A glutamate stood out at the site studied here, set in a loop among other charged side chains and close to a hydrophobic patch. The target was a signal transduction histidine kinase from Pseudomonadota, possibly a single domain of it, and the binder was a nanobody. All structures and binding outcomes below came from a model, and none was measured.

Target sequence: MRNGLRALATAVALTLAAPAAAEEPSATVDEVIAKVLEAAKFLHDKGQAGFSDFNNSARWVWKDSYVFVFSCRDDRMIAHPLRPDLVGRPILQMEDEKGTMLFQDLCAAGEGAGGGWVEYWWPRPGEAKASRKISYTQSTQVSFQPDVRVAAGIYDDSMTVEQLDARAERAVMPQKDAP

Starting nanobody, numbered sequentially along the chain: QVQLVESGGGLVQAGDSLRLSCAASGRDSDYLAMGWFRQALGKEREFVAVIRRSSGRTYYTDSVKGRFTISRDNAKNTVYLQMNSLKPEDTAVYYCARASGNIVLLGKDEADYDYWGQGTQVTVSS

Predicted complex (target, then binder):
Amino acid sequence: MRNGLRALATAVALTLAAPAAAEEPSATVDEVIAKVLEAAKFLHDKGQAGFSDFNNSARWVWKDSYVFVFSCRDDRMIAHPLRPDLVGRPILQMEDEKGTMLFQDLCAAGEGAGGGWVEYWWPRPGEAKASRKISYTQSTQVSFQPDVRVAAGIYDDSMTVEQLDARAERAVMPQKDAP
Amino acid sequence: QVQLVESGGGLVQAGDSLRLSCAASGRDSDYLAMGWFRQALGKEREFVAVIRRSSGRTYYTDSVKGRFTISRDNAKNTVYLQMNSLKPEDTAVYYCARASGNIVLLGKDEADYDYWGQGTQVTVSS
């Protein structure tokens, strides 16, 4: 009876989720990690020629998440698909509504080999009011552009930064079996 | 709607001090930063100082560092600019500005601000 009602609700998502209807409302932690790692490799392989892709390509925007790119040494937003007004602007003194220096935190978190997660407040796509956002960031080597970071985030996740960092380390090093 | 009213301008001699005030009235939700800008005759309006609401951090243009201090009194909804060791080159109309919204970018560009006062004249004679 209940399962028949779910088949009747062609716009409702359960485990099956109707693909023609609403879609997943939020990006997942694993999707964000995978996208950031993909973006880091893309930029490493493409060099500076790859930067404009993150402003323009739907490849790096999905659900309520997107990849953005910045340089910690040059103190610049390099690419942001939803905020073209930030591209080229200094970022290290930017504050969220809680006074968090979010890009200083992102730069520090990206220094480690497994990258890292940072909590700050930022509007969801299409919203004016900021929500809790947790972004994963990784360094990537790009010729003639030092300290490049790629990042993407999720909203309203209850996991702590510590729990998310452990999860990111496992994803980055999947072939490292524990005996 | 927010209204900003500057006061404290005037004519002074080089080396003197002045304190400008900017009182805000009206609906005051989501205010993130207050700034001071100035415009000398025949020049573009330029950034002077900003104070961030949540952190209390302050930033200054280089030509006023060590001489000017921005501060606030949250109980009075007022921001101040203490201007010490004034020079003739500080002569300008001084504008108070308020940034509302969800994030504070740099606070150094006019585009970061939603509300502006009408300005107060500061004239520094030799």
């Amino acid at each position: 009876m209940r399962n028949g009602l779910r088949a009747l609700a062609t716009a409702v998502a359960l485990t099956l989720a109707a693909p023609a209807a609403a879609e997943e409302p939020s990006a997942t932690v694993d999707e964000v990690i995978a996208k950031v790692l993909e973006a880091a490799k893309f930029l490493h392989d493409k060099g500076q020629a790859g930067f404009s892709d993150f402003n323009n390509s739907a490849r790096w925007v999905w659900k309520d998440s997107y990849v953005f790119v910045f340089s910690c040494r040059d103190d610049r937003m390099i690419a942001h698909p939803l905020r073209p007004d930030l591209v080229g602007r200094p970022i290290l003194q930017m504050e969220d509504e809680k006074g968090t220096m979010l890009f200083q935190d992102l730069c520090a978190a990206g220094e480690g080999a497994g990258g890292g997660w940072v909590e700050y407040w930022w509007p969801r796509p299409g919203e004016a009011k900021a929500s809790r956002k947790i972004s994963y960031t990784q360094s990537t080597q790009v010729s003639f552009q030092p300290d490049v970071r790629v990042a993407a985030g999720i909203y309203d996740d209850s996991m702590t930064v510590e729990q998310l960092d452990a999860r990111a380390e496992r994803a980055v090093m999947p072939q490292k079996d524990a005996p | 709607q927010v209204q900003l009213v500057e006061s404290g301008g005037g004519l002074v001699q080089a080396g003197d001090s002045l304190r400008l005030s900017c009182a805000a009235s009206g609906r005051d939700s989501d205010y993130l930063a207050m700034g001071w800008f100035r415009q000398a005759l025949g020049k573009e309006r330029e950034f002077v100082a900003v104070i961030r609401r949540s952190s209390g951090r302050t930033y200054y243009t280089d030509s006023v560092k060590g001489r000017f201090t921005i501060s606030r009194d949250n109980a009075k909804n007022t921001v101040y600019l203490q201007m010490n060791s004034l020079k003739p080159e500080d002569t300008a109309v001084y504008y108070c500005a308020r940034a509302s919204g969800n994030i504070v970018l740099l606070g150094k560009d006019e585009a970061d601000y939603d509300y502006w006062g009408q300005g107060t004249q500061v004239t520094v004679s030799s």

Each step altered the working design, the best nanobody up to that point, and was judged against it.

## Step 1: Leu105 to Ile

Leu105, in the binder's CDR3, rested against the target's Leu86, Arg89 and Met94. Replacing it with Ile enhanced predicted binding, and the replacement was kept. Ile105 packed only on Leu86, and binder Ile103 lost touch with Met94, so the contacts did not explain the gain.

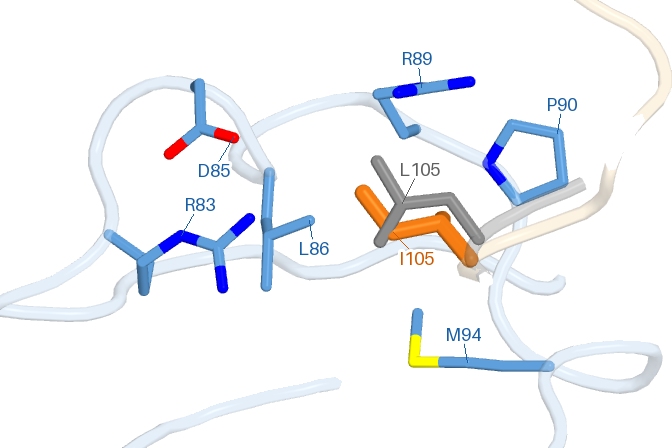
Leu105 to Ile near target Leu86, Arg89 and Met94, with the old side chain gray, the new one orange and target residues blue. Each close-up shows one of several predicted models, with close polar atoms joined by dashes; the description keeps to bonds found in a majority of the models.

## Step 2: Ile105 to Pro, Leu106 to Arg

Ile105 lay on target Leu86, and Leu106 on Pro90. The variant with Pro and Arg was predicted to perform far worse than the working design, and could not be placed reliably on the target. Proline may have distorted the loop, or arginine may have been repelled by target Arg89.

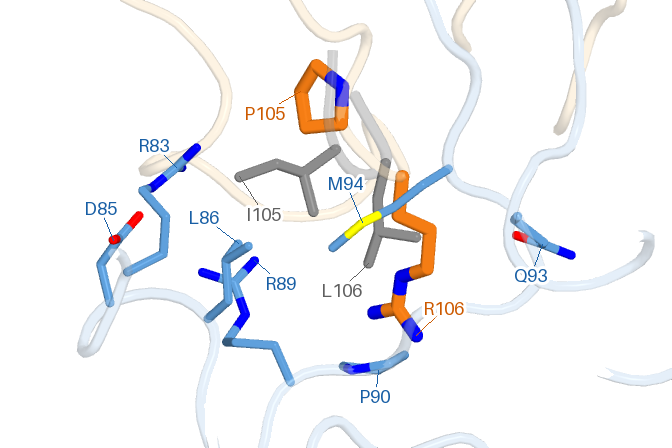
Ile105 to Pro and Leu106 to Arg, with target Leu86, Arg89 and Pro90.

## Step 3: Ile103 to Phe, Leu106 to Asp

In CDR3, Ile103 contacted target Trp122 and Pro123, while Leu106 contacted Pro90. With Phe and Asp in their places, modelled binding rose sharply, and both were carried forward. Phe103 reached Arg83, Leu86, Met94 and Trp122, whereas Asp106 only grazed Pro90 and Gln93. The ring plausibly filled the hydrophobic patch better, although the replacements were not separated.

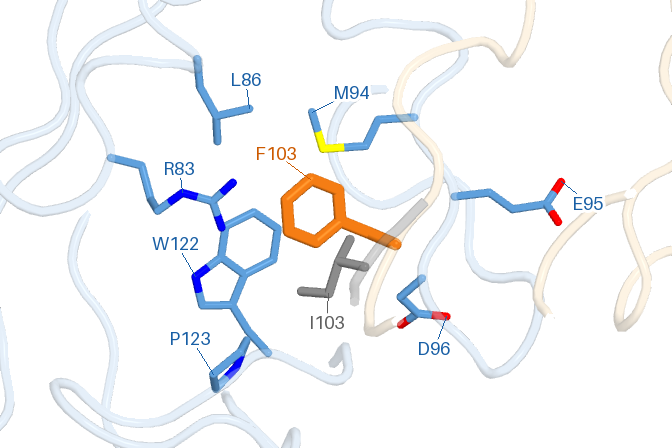
Ile103 to Phe among target Arg83, Leu86, Met94 and Trp122.

## Step 4: Tyr59 to Leu, Ile105 to Val

Tyr59, in CDR2, leaned on target Gln93. Ile105 now touched Leu86, Arg89 and Pro90 and made a backbone hydrogen bond with Met94. The sequence containing Leu59 and Val105 was predicted to bind about as tightly, and was not adopted. Leu59 hardly met Gln93, and Val105 lost only Leu86, suggesting some tolerance at both positions.

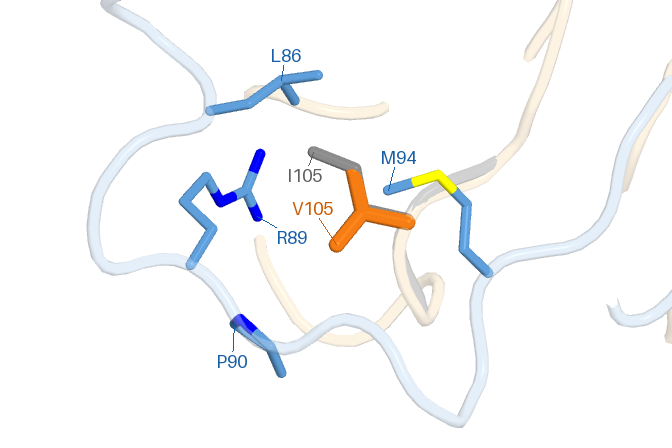
Ile105 to Val beside target Leu86, Arg89, Pro90 and Met94.

## Step 5: Ser55 to Lys, Arg57 to Tyr

Both CDR2 residues engaged target Glu95, Ser55 by a hydrogen bond and Arg57 by a salt bridge. Arg57 also bonded to the Gly99 backbone and lay against Met101. Introducing Lys and Tyr diminished predicted binding. Neither held a lasting contact, and binder Ser54 lost Glu97 and Lys98. A nearby positive charge apparently could not substitute for well-placed partners of Glu95.

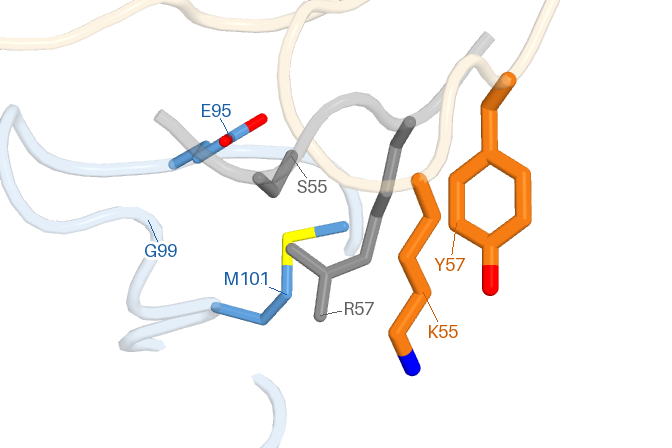
Ser55 to Lys and Arg57 to Tyr, with target Glu95, Gly99 and Met101.

## Step 6: Gly101 to Ile

Gly101 of CDR3 only brushed target Glu97. The Ile variant performed far worse than the working design in the model. Ile101 found no stable partner, and neighbouring Asn102 lost its hold on target Glu97, Ala128 and Ala130. Glycine probably allowed a loop shape that a branched residue could not adopt.

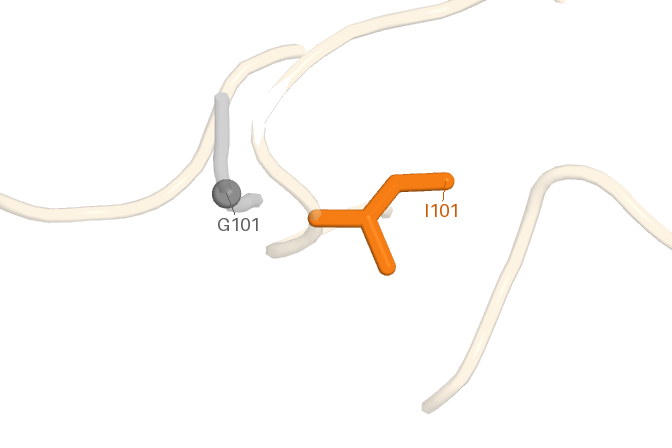
Gly101 to Ile, with no target residue near enough to be drawn.

## Step 7: Asn102 to Arg

Asn102 hydrogen-bonded to the backbones of target Glu97 and Ala128 and packed against Pro123 and Ala130. With Arg there, predicted binding dropped steeply. No dependable complex emerged, perhaps because the long, charged side chain did not fit this space.

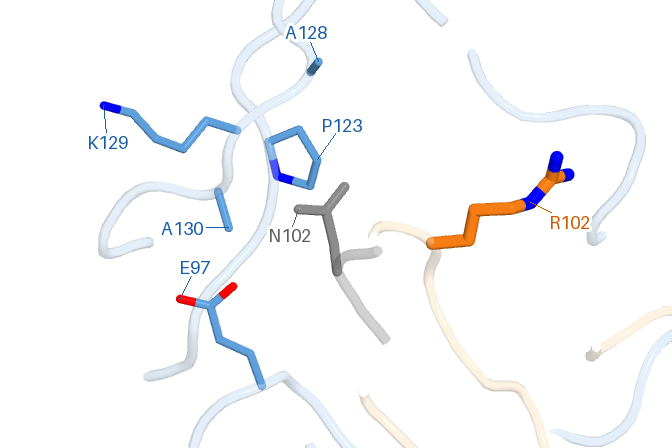
Asn102 to Arg, laid onto the earlier design's pose, near target Glu97, Pro123, Ala128 and Ala130.

## Step 8: Arg52 to Lys

Arg52, in CDR2, lay against target Glu95, formed a salt bridge with it and bonded to the Gln93 backbone. The sequence containing Lys was predicted to bind far more loosely. Lys52 kept the packing and the Gln93 bond but not the salt bridge, and binder Asn102 lost Glu97, Pro123 and Ala130. The reach and shape of arginine's guanidinium group seemed to matter beyond its charge.

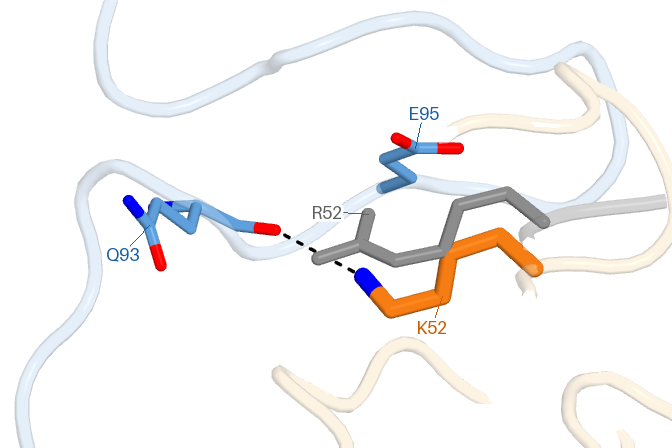
Arg52 to Lys beside target Gln93 and Glu95.

## Step 9: Ser54 to Ala, Asn102 to Ala

Ser54 bonded to the target's Glu97 backbone and touched Lys98, while Asn102 contacted Glu97, Pro123, Ala128 and Ala130. Replacing both with Ala enhanced predicted binding, and this variant became the working design. Ala54 retained Lys98, and Ala102 retained Pro123 and the backbone bond with Glu97. The lost hydrogen bonds were apparently dispensable, but the contacts offered no clear reason for the improvement.

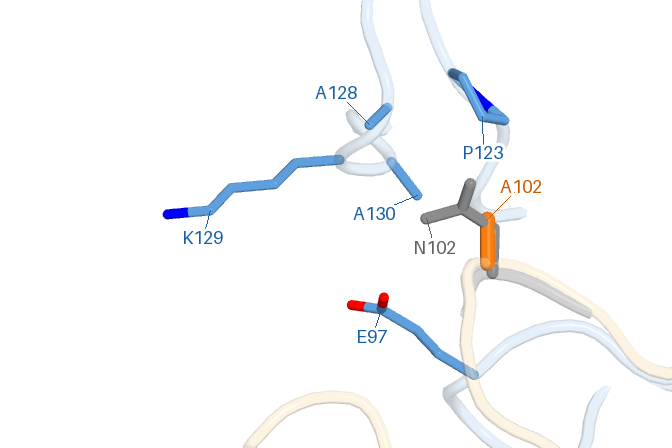
Asn102 to Ala near target Glu97, Pro123, Ala128 and Ala130.

## Step 10: Ser55 to Asp

Ser55 donated a hydrogen bond to target Glu95. The Asp variant was predicted to fall far short of the working design. Its carboxylate sat close to that of Glu95, and binder Arg57 lost both its salt bridge and its contact with Met101. Repulsion between like charges was the likely cause.

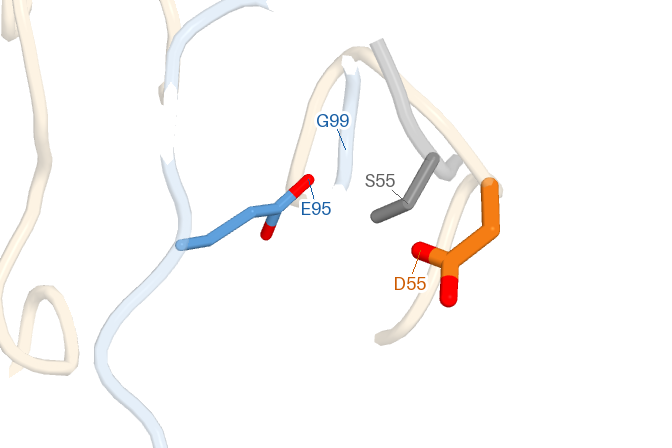
Ser55 to Asp beside target Glu95 and Gly99.

## Step 11: Val104 to Arg, Asp109 to Asn

In CDR3, Val104 paired its backbone with that of target Glu95, and Asp109 formed a salt bridge with Arg89. With Arg and Asn substituted, modelled binding fell heavily, and the binder's placement became uncertain. Crowding at position 104, loss of the charge facing Arg89, or both could have been responsible.

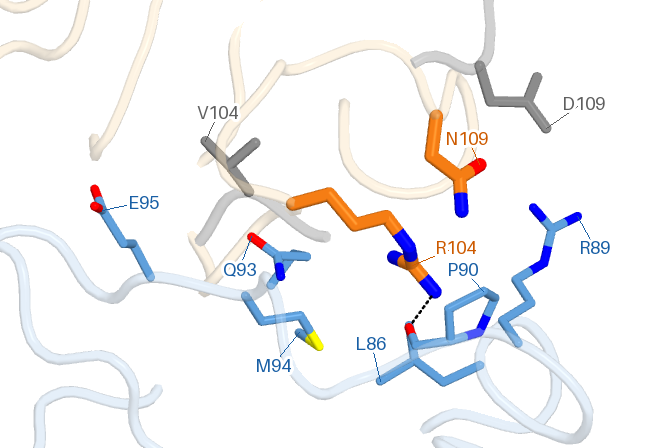
Val104 to Arg and Asp109 to Asn, with target Arg89, Met94 and Glu95.

## Step 12: Ala54 to Tyr, Lys108 to His

Ala54 touched target Lys98, and Lys108 of CDR3 hydrogen-bonded to Gln93. The sequence containing Tyr54 and His108 was predicted to bind much less tightly. Tyr54 spread over Glu97, Lys98 and Gly99, while His108 scarcely reached Gln93. The lost bond or the ring's bulk may have outweighed the added packing.

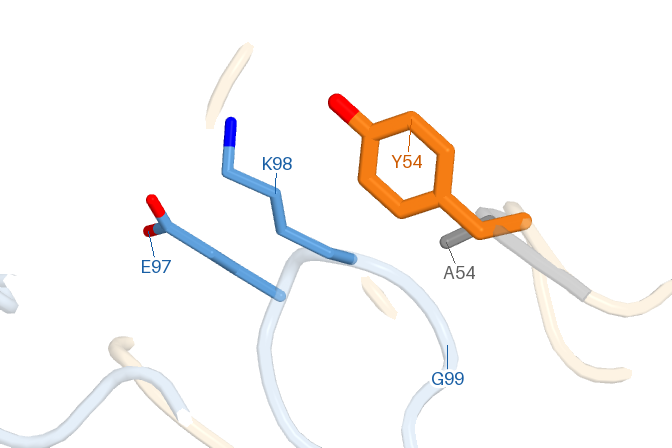
Ala54 to Tyr against target Glu97, Lys98 and Gly99.

## Step 13: Phe103 to Ile, Ile105 to Leu

Phe103 sat among target Arg83, Leu86, Met94 and Trp122, and Ile105 contacted Leu86, Arg89, Pro90 and Met94. Restoring the starting Ile and Leu greatly diminished predicted binding. Ile103 gained Asp96 but lost Arg83 and Leu86, and Leu105 lost Arg89, Pro90 and the backbone bond with Met94. The salt bridge to Arg89 passed from binder Asp109 to Asp106. Because Asp106 was still present, the result suggested that it could not by itself sustain the earlier gains.

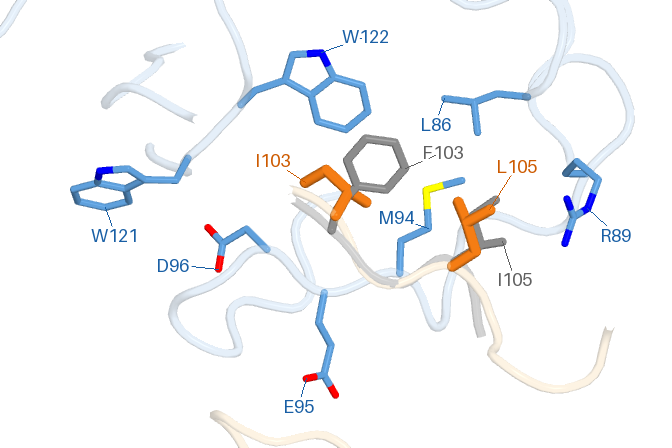
Phe103 to Ile and Ile105 to Leu, with target Leu86, Arg89, Met94 and Trp122.

## Step 14: Ala54 to Gln, Ala102 to Tyr

Ala54 rested on target Lys98, and Ala102 on Pro123, with a backbone bond to Glu97. The variant with Gln and Tyr performed worse than the working design in the model. Yet the old contacts persisted, Gln54 added Gly99, and Tyr102 added Trp122 and a hydrogen bond to Arg83. These contacts did not account for the decline, though it fitted a preference for small residues here.

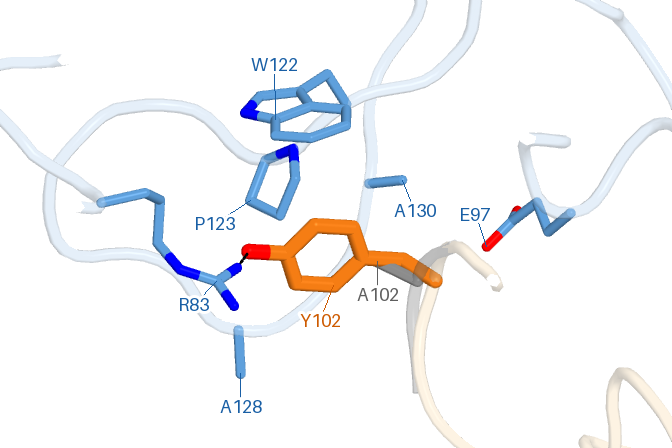
Ala102 to Tyr among target Arg83, Glu97, Trp122 and Pro123.

## Step 15: Arg52 to Glu, Val104 to Thr

Arg52 held target Glu95 and the Gln93 backbone, while Val104 bonded to the Glu95 backbone. With Glu and Thr in place, predicted binding dropped severely, and no trustworthy pose remained. Charge reversal opposite Glu95 was the likelier cause, although Thr104 was not tested alone.

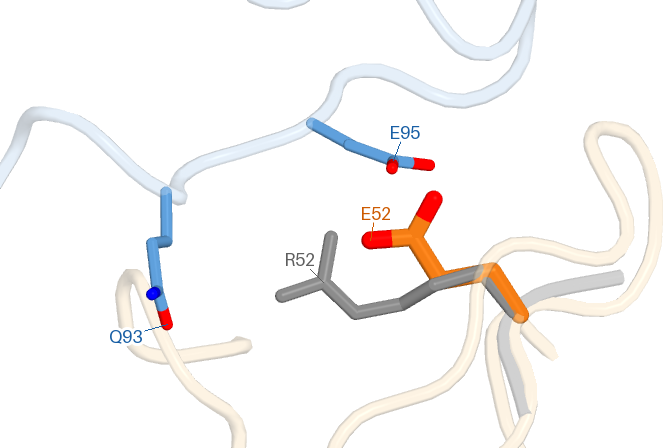
Arg52 to Glu, laid onto the earlier design's pose, beside target Gln93 and Glu95.

## Step 16: Val104 to Ala, Asp106 to Asn

Val104 made its backbone bond with target Glu95, and Asp106 skimmed Arg89, Pro90 and Gln93. The sequence containing Ala104 and Asn106 was predicted to bind more loosely. Ala104 moved onto Met94, Asp96 and Trp122, Asn106 met Met94, and binder Ile105 took over the Glu95 backbone bond. CDR3 appeared to have slipped by one residue, costing Phe103 its contact with target Leu86.

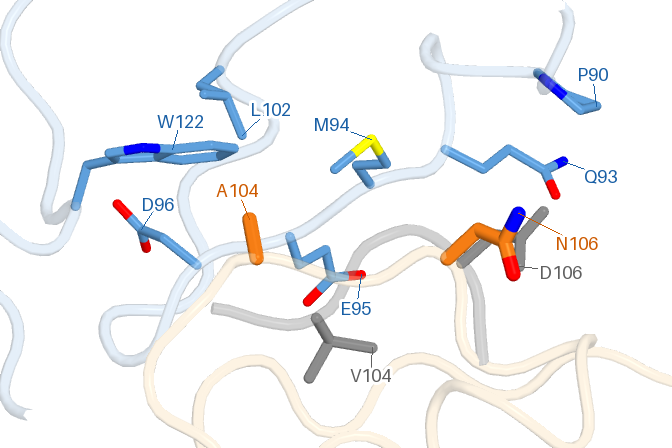
Val104 to Ala and Asp106 to Asn, with the old binder laid onto the new pose, near target Met94, Glu95, Asp96 and Trp122.

## Step 17: Arg57 to Glu, Tyr59 to Trp

Arg57 engaged target Glu95, Gly99 and Met101, and Tyr59 lay on Gln93. Replacing them with Glu and Trp diminished predicted binding. Trp59 preserved the Gln93 contact, whereas Glu57 brought a negative charge close to Glu95, which probably explained the loss.

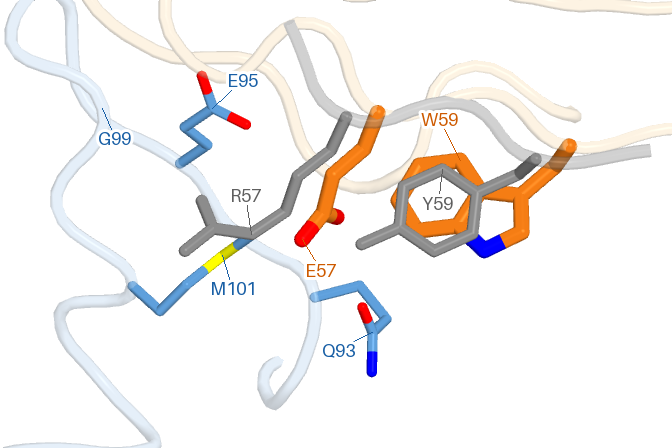
Arg57 to Glu and Tyr59 to Trp, with target Gln93, Glu95, Gly99 and Met101.

## The final design and the target's preferences

The best design overall came from step 9 and carried Ala54, Ala102, Phe103, Ile105 and Asp106. It was predicted to bind far better than the starting nanobody, with a confidently modelled interface.

Final sequence: QVQLVESGGGLVQAGDSLRLSCAASGRDSDYLAMGWFRQALGKEREFVAVIRRASGRTYYTDSVKGRFTISRDNAKNTVYLQMNSLKPEDTAVYYCARASGAFVIDGKDEADYDYWGQGTQVTVSS

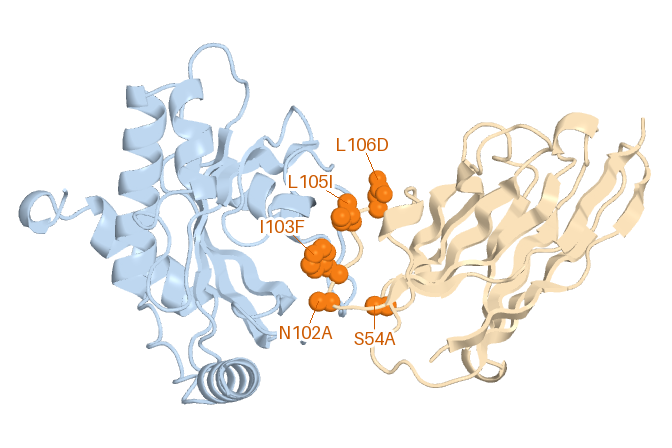
The final complex, with the target pale blue, the binder pale orange and side chains that differ from the start as orange spheres.

The predictions favored surrounding target Glu95 with arginines at binder positions 52 and 57 and a small hydrogen-bond donor at 55. In CDR3, they favored Phe103 against the target's Leu86, Met94 and Trp122, Val104 pairing its backbone with Glu95, and a β-branched hydrophobic residue at 105. The best design also kept Asp109 and Asp112 facing target Arg89, and Lys108 bonded to Gln93, although none was tested alone. Glycine suited binder position 101, and alanine suited 54 and 102.

The predictions disfavored acidic side chains near target Glu95, lysine in place of binder Arg52, and bulky residues at 54, 101 or 102, even where these touched more of the target.